The target was a PepSY domain-containing protein from Methylobacterium, and the sequence used may represent a single domain of it.

Target sequence: MTGPIRLATITALFVAATAMPARADRAPNAEERTAIEKKLQSEGYTAWESIELEDSGVWEIDDAVGKDGKKYDLRLKSGTYEITDRKAD

Its site combined strands, loops and the side of a helix, where a 64-residue minibinder was placed. All structures and outcomes were computed, not measured, with each change judged by how a predictive model rated the interface.

Starting binder: SERRRLFLAAVEAQLEAQRNPSPETILRANEAMERLSPERRANFAGGFLNLVREYYEREARKAQ

Here is the predicted structure of the unmutated complex.
Amino acid sequence: MTGPIRLATITALFVAATAMPARADRAPNAEERTAIEKKLQSEGYTAWESIELEDSGVWEIDDAVGKDGKKYDLRLKSGTYEITDRKAD
Amino acid sequence: SERRRLFLAAVEAQLEAQRNPSPETILRANEAMERLSPERRANFAGGFLNLVREYYEREARKAQ
């Protein structure tokens, strides 16, 4: 007969997660944000949920709203901010 | 996530106010925007949202 066993009591998991740098999840600084927002607006996007820099050096834009009112996930090249991928939501 | 849900609700309310501008649709859009954090509100292109919000805040004060 076993009482309730919580899998989450294994603390080693969380230490490793916090010790790993967030390699893929950096927010843009002010200069980067301004450039990315300008690029997105120039391409016709009117809103976006988040902007994150992946460890690979690729910018991820989640839920970018196009002029058609549809949502897209975008990937932008570091440095140039060229849109290299677009997936419909 | 709650943050994403609030963002998407604000997007839909803004699109509805653009499609069917009225005191009611614009008020709903403004209320949805007010539930967002400042960071999420900043993720909307500013020209449209500022004009709509400012207009209806002014009209709401007048209608008291």

In the starting model, binder Arg3 and Arg40 formed salt bridges with target Glu49, and binder Arg4 with target Asp63 and Asp89. Along the binder's first helix, Phe7, Leu8, Val11 and Leu15 provided nonpolar contacts. From its third helix, Asn43 and Ala45 made backbone hydrogen bonds to target Trp48 and Thr46, respectively.

Every substitution was made in the binder. Each variant was built on, and compared with, the best design so far, called the reference.

## Variant 1: positions 8 and 15

Combining p.Leu8Ile with p.Leu15Tyr was predicted to diminish binding sharply. In the first helix, Leu8 had rested against target Asp63 and Lys71, and Leu15 against target Gly69. The variant could not be placed reliably. Branching near the backbone at position 8 or a bulky ring at position 15 may have spoiled the fit.

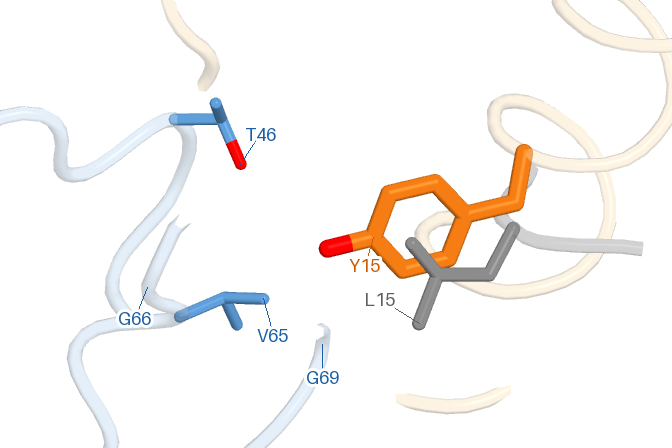
The p.Leu15Tyr site near target Thr46, Val65, Gly66 and Gly69, with the old side chain gray, the new one orange and target residues blue. Dashes in these pictures mark polar contacts in a single prediction; a bond that most other predictions lack is treated as absent in the text.

## Variant 2: positions 49 and 54

With p.Leu49Ala and p.Glu54Asp, predicted binding was essentially unchanged. Neither third-helix position made lasting contact with the target before or after, which probably explained why shorter side chains were tolerated. The starting design remained the reference.

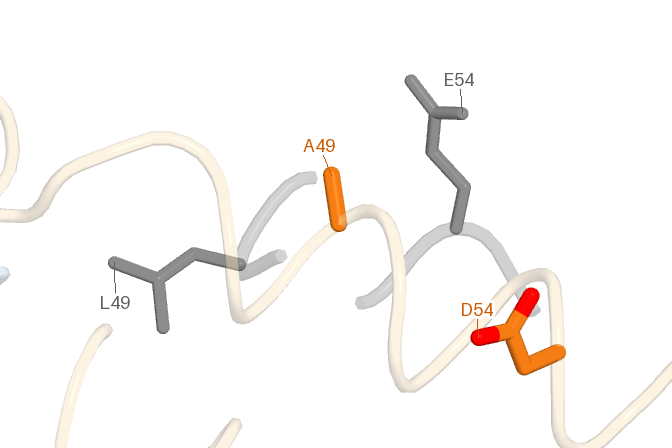
The p.Leu49Ala and p.Glu54Asp sites, with no target residue near enough to draw.

## Variant 3: position 8

On its own, p.Leu8Phe underperformed in silico. Phenylalanine lay against target Asp63 and Lys71, just as leucine had, so the contacts did not explain the loss. A broad, rigid ring may have fitted less comfortably between those side chains.

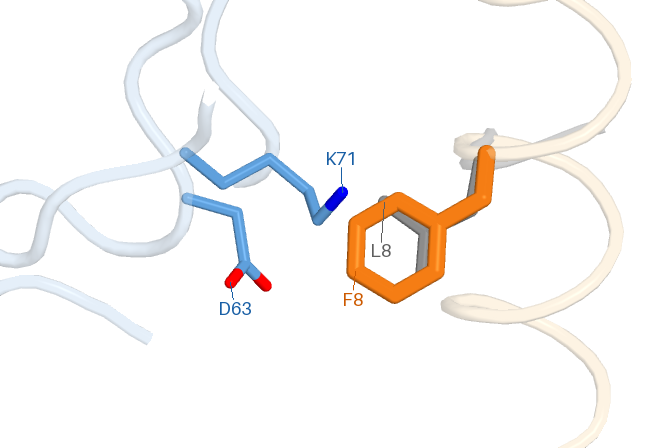
The p.Leu8Phe site beside target Asp63 and Lys71.

## Variant 4: positions 15 and 42

The pair p.Leu15Thr and p.Ala42Gln scored above the reference and replaced it. In the third helix, Ala42 had only grazed target Glu37, whereas the longer, polar Gln42 hydrogen-bonded to it and lay against target Arg33. Thr15 kept just a marginal contact with target Gly69.

The binder also shifted. Its Arg4 gained a salt bridge to target Glu49, and its Asn43 a hydrogen bond to target Arg33. Binder Phe7 left target Ala47, binder Leu8 left target Asp63, and Asn43 lost its backbone-to-backbone bond with target Trp48. The new reach toward the target's helix plausibly helped, although neither substitution was tested alone.

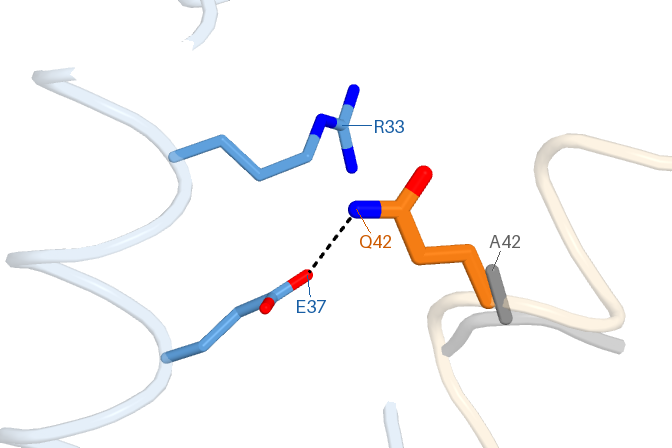
The p.Ala42Gln site beside target Arg33 and Glu37.

## Variant 5: positions 8 and 14

The modelled interface deteriorated greatly with p.Leu8Val and p.Gln14Met. Leu8 had leaned on target Lys71, but the shorter valine found no stable partner. Met14 settled against target Thr46, which Gln14 had only brushed, along with target Ala47. That added packing evidently did not offset the cost of the pair.

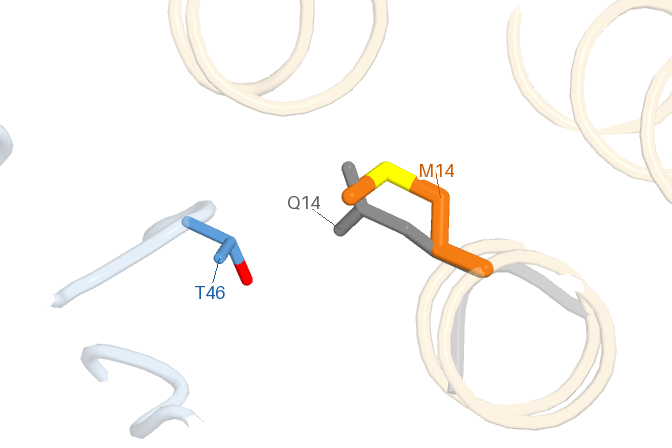
The p.Gln14Met site beside target Thr46, with the old binder overlaid on the new pose.

## Variant 6: positions 40 and 43

A variant carrying p.Arg40Gln and p.Asn43Tyr scored far below the reference and had no dependable pose. Arg40 had formed a salt bridge with target Glu49. Asn43 had hydrogen-bonded to target Arg33 and Trp48 and to the backbone of Trp48 and Glu49. Tyrosine was unlikely to reproduce the network of that compact amide, though the lost charge may also have mattered.

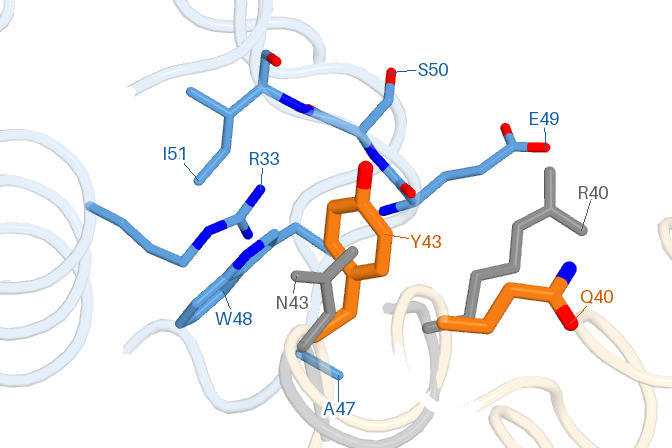
The p.Arg40Gln and p.Asn43Tyr sites near target Arg33, Trp48 and Glu49, overlaid on the earlier pose.

## Variant 7: positions 8 and 39

Predicted binding was severely reduced by p.Leu8Ala together with p.Glu39Ala. Leu8 had covered part of target Lys71, and Glu39, in the third helix, had formed a salt bridge with target Arg33. Alanine offered neither the reach nor the charge, and the model found no convincing placement. Either loss could have been responsible.

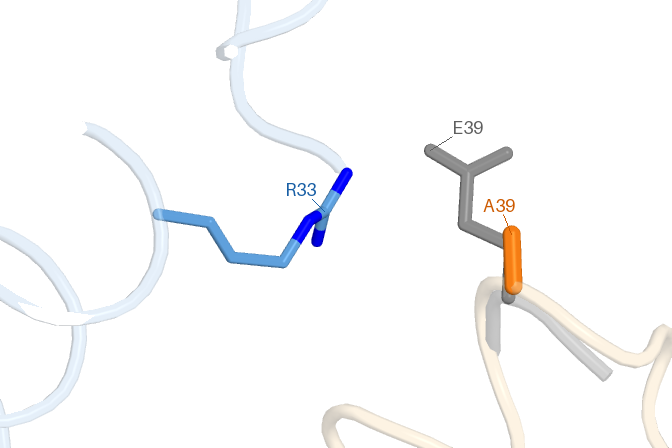
The p.Glu39Ala site near target Arg33, overlaid on the earlier pose.

## Variant 8: position 18

The single substitution p.Gln18Asn outperformed the reference in silico and was carried forward. Gln18 had skimmed target Thr46, and Asn18 lightly touched both Thr46 and target Lys67. The clearer gains lay elsewhere: binder Thr15 settled onto target Asp68 and Gly69, and binder Glu54 formed a salt bridge with Lys67. Shortening the amide by a methylene group may have let the first helix sit closer to this loop.

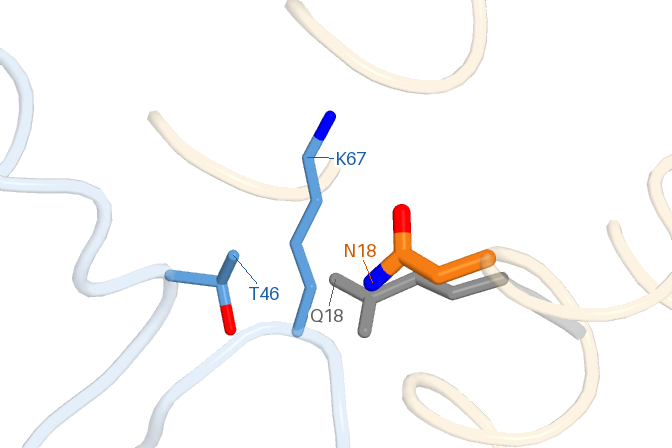
The p.Gln18Asn site beside target Thr46 and Lys67.

## Variant 9: positions 7 and 18

Together, p.Phe7Trp and p.Asn18Leu underperformed badly in silico, leaving the pose uncertain. Phe7 had nestled against target Trp48, Glu49 and Asp63, where the larger indole may not have fitted. Leucine also removed the polar group that Asn18 had presented near target Thr46 and Lys67.

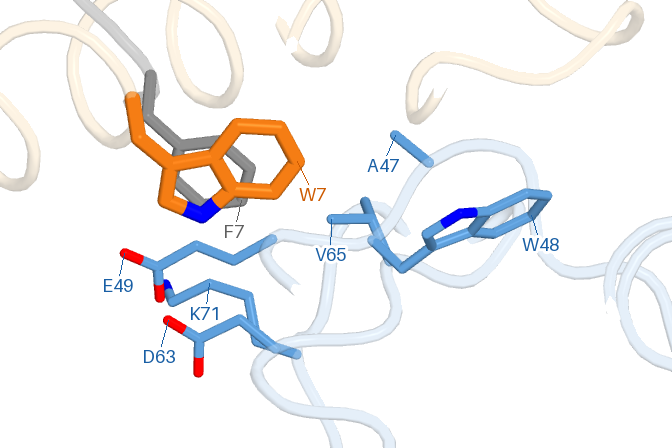
The p.Phe7Trp site among target Trp48, Glu49, Asp63 and Val65.

## Variant 10: positions 7 and 47

Introducing p.Phe7Ile and p.Gly47Pro caused a steep fall in predicted binding, and no trustworthy pose emerged. Isoleucine lacked the flat ring that Phe7 had laid against target Trp48, Glu49 and Asp63. Gly47 had been only loosely in touch with target Gln41 and Thr46, but proline, with its restricted backbone, could have distorted the third helix.

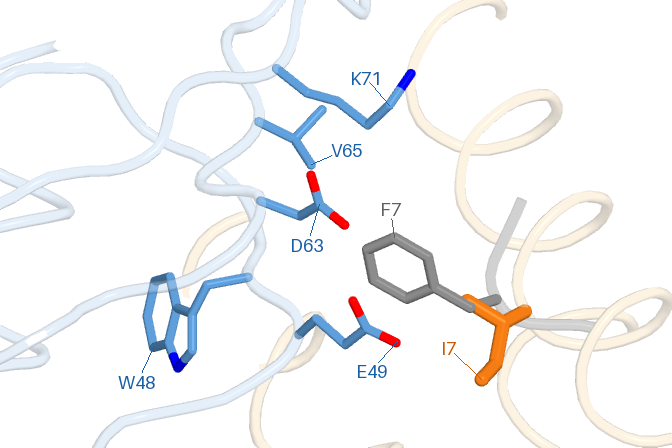
The p.Phe7Ile site near target Trp48, Glu49 and Asp63, overlaid on the earlier pose.

## Variant 11: positions 15 and 46

The combination of p.Thr15Ile and p.Gly46Ala scored well below the reference, by a large margin, and could not be docked with confidence. Thr15 had rested on target Asp68 and Gly69, a polar loop perhaps ill suited to the larger, wholly nonpolar isoleucine. Alanine added a methyl group where binder Gly46 had just reached target Gln41.

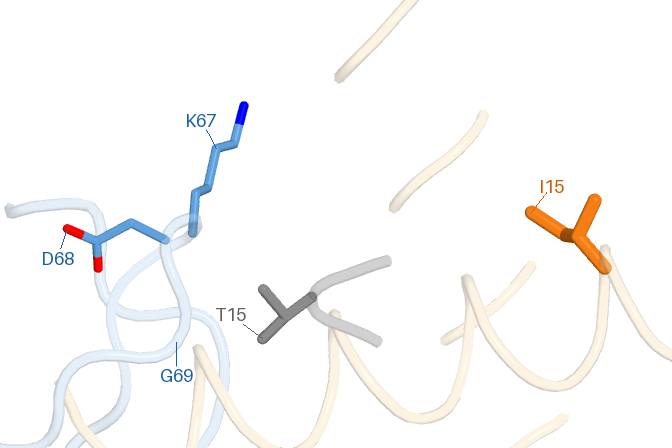
The p.Thr15Ile site near target Lys67, Asp68 and Gly69, overlaid on the earlier pose.

## Variant 12: positions 14 and 46

Pairing p.Gln14Asn with p.Gly46Ala was predicted to diminish binding. In this reference Gln14 hydrogen-bonded to target Thr46, and the shorter asparagine lost that contact. Ala46 pressed against target Gln41, while binder Glu54 lost its salt bridge to target Lys67. Because a pose survived with Ala46 here, isoleucine at position 15 probably contributed to the previous variant's larger loss.

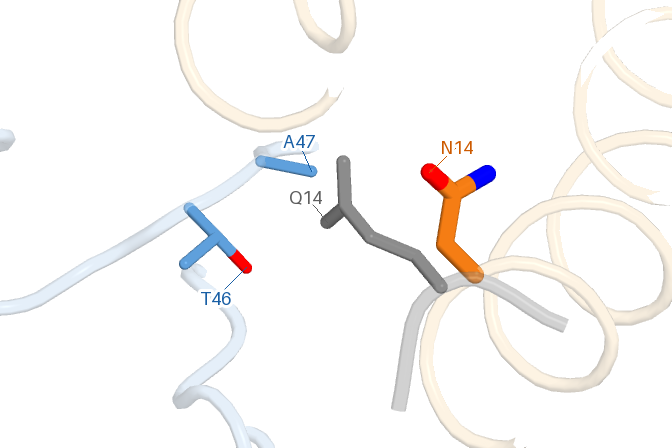
The p.Gln14Asn site near target Thr46 and Ala47.

## Variant 13: positions 42 and 47

The modelled interface deteriorated drastically under p.Gln42Tyr and p.Gly47Ser, and the binder's placement became unreliable. Tyrosine may have been too bulky to preserve the hydrogen bond from Gln42 to target Glu37. Serine added a side chain close to target Gln41 and Thr46, where glycine had needed little room.

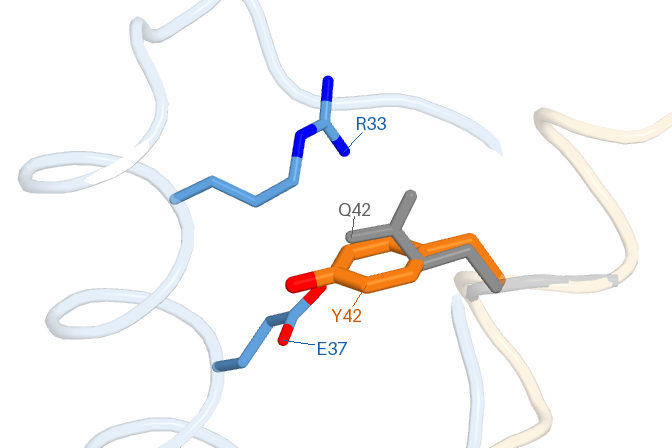
The p.Gln42Tyr site near target Arg33 and Glu37, overlaid on the earlier pose.

## Variant 14: positions 4 and 40

Predicted binding was improved by p.Arg4Tyr with p.Arg40Leu, and this variant became the reference. Arg4 had formed salt bridges with target Glu49, Asp63 and Asp89. Tyr4 instead lay against Glu49 and Asp63 and hydrogen-bonded to Asp63. Leu40 kept the packing of Arg40 on Glu49 without its salt bridge.

Binder Arg3 took up the ion pair with Glu49, and binder Asn18 came to rest on target Lys67. Close packing with less crowding of positive charge may have suited this acidic patch, but the two substitutions were not separated. The result also suggested that losing the charge at position 40 had not by itself accounted for variant 6.

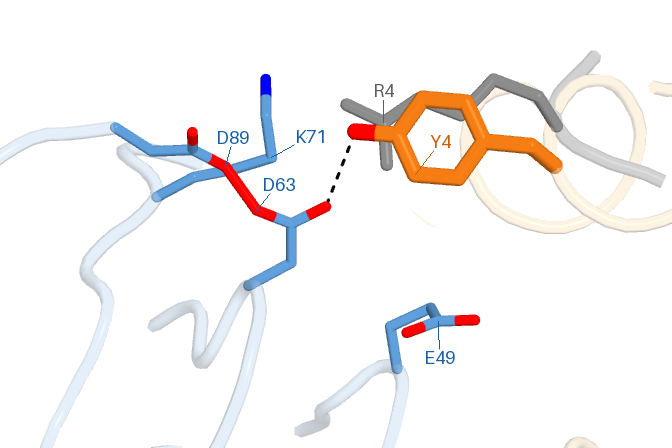
The p.Arg4Tyr site near target Glu49, Asp63, Lys71 and Asp89.

## Variant 15: positions 26 and 62

With p.Ile26Val and p.Lys62Arg, the design scored far below the reference. Neither position, in the second and third helices respectively, held a persistent target contact before or after. Yet binder Gln14, Thr15 and Asn18 lost their contacts with target Thr46, Asp68 and Lys67, respectively, while binder Asn43 and Ala45 regained backbone bonds to the target's strand. The effect was presumably indirect, and the contacts did not reveal its origin.

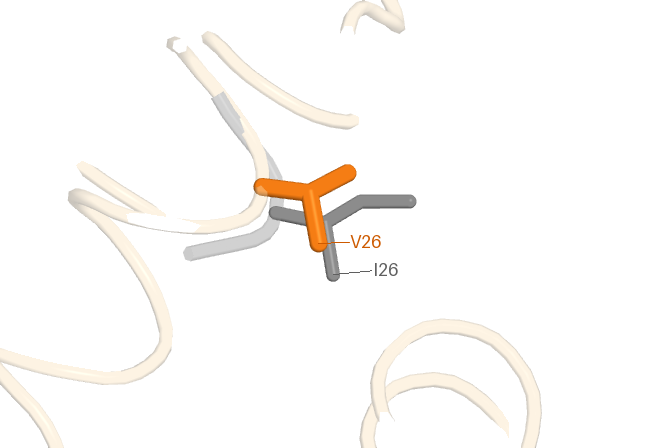
The p.Ile26Val site, with no target residue near enough to draw.

## Variant 16: positions 4 and 58

The reversion p.Tyr4Arg, accompanied by p.Arg58Glu, was predicted to diminish binding greatly. Arg4 recovered salt bridges to target Asp63 and Asp89 in place of the tyrosine's packing and hydrogen bond. Position 58 stayed clear of the target. Binder Phe7 gained contact with target Ala47 and Val65, but binder Gln14 lost its bond to target Thr46, and binder Thr15 left target Asp68 and Gly69.

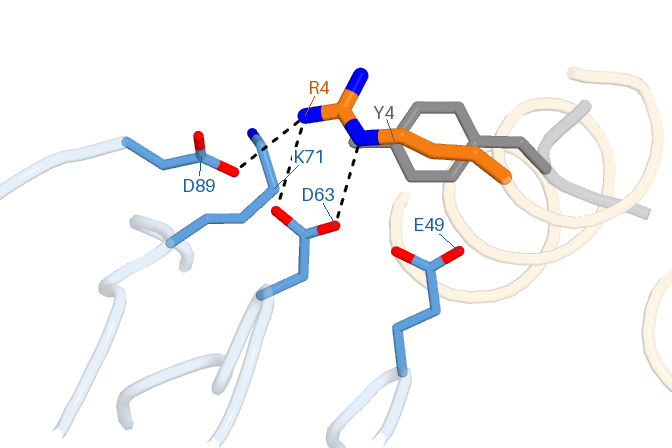
The p.Tyr4Arg site near target Glu49, Asp63, Lys71 and Asp89.

## Variant 17: positions 4 and 28

Combined with p.Arg28Thr, p.Tyr4Arg underperformed heavily in silico. Position 28, in the second helix, had no lasting target partner. Arg4 packed against target Glu49 and Asp63 and formed salt bridges with Asp63 and Asp89, yet binder Gln14 and Thr15 lost the same contacts as before. The repetition suggested that Tyr4 helped seat the first helix, at least alongside Leu40. That inference stayed tentative, since remote substitutions had caused similar losses in variant 15.

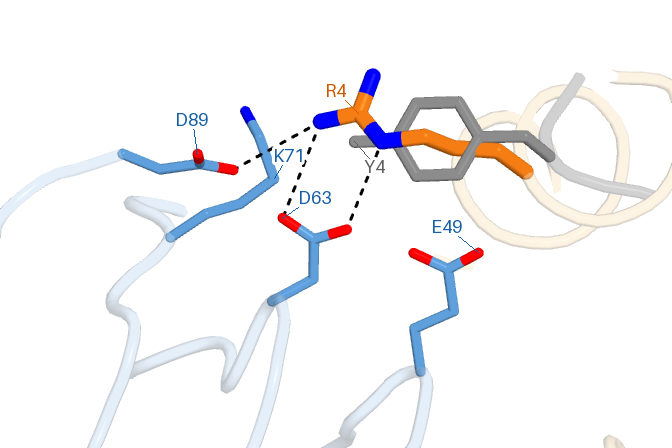
The p.Tyr4Arg site in this variant, near target Glu49, Asp63, Lys71 and Asp89.

## The final design and its site

Variant 14 was the best design overall. It carried p.Arg4Tyr, p.Leu15Thr, p.Gln18Asn, p.Arg40Leu and p.Ala42Gln, scored far above the starting binder, and had a confidently predicted interface.

Final binder: SERYRLFLAAVEAQTEANRNPSPETILRANEAMERLSPELRQNFAGGFLNLVREYYEREARKAQ

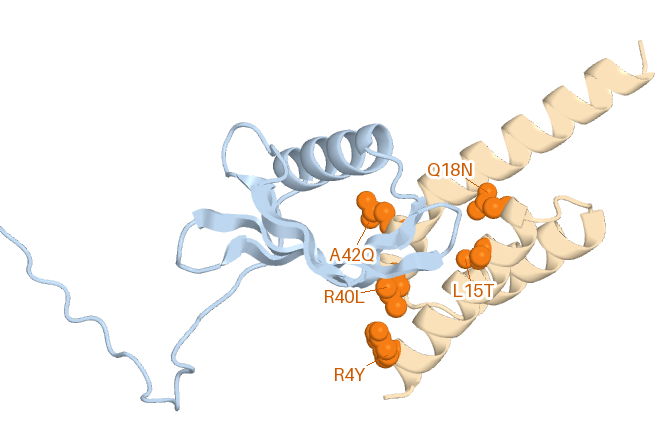
The final complex, with the target pale blue, the binder pale orange and side chains that differ from the start shown as orange spheres.

The predictions favored a binder with Tyr4 and Phe7 against the target's Glu49 and Asp63, supported by a positive Arg3 and a nonpolar Leu40 at Glu49. Aliphatic binder Leu8 and Val11 covered target Lys71 and Val65. Farther along, binder Gln14 had the length to bond to target Thr46, while the small, polar Thr15 and Asn18 met the target loop from Lys67 to Gly69.

In the third helix, the models favored amides at binder positions 42 and 43, bonding to target Glu37 and to Trp48 and the adjoining backbone. Binder Phe44 covered target Ala47, and the acidic binder Glu39 and Glu54 paired with target Arg33 and Lys67.

The predictions argued against replacing binder Leu8 or Phe7, putting bulky residues at positions 15, 42 or 43, giving up Gly46 or Gly47, or restoring arginine at position 4 alongside Leu40. Most of these cautions came from paired substitutions, and only p.Leu8Phe was isolated. Across the series, the modelled site favored well-sized side chains that kept the first helix against the target's loop over additional salt bridges at its acidic patch.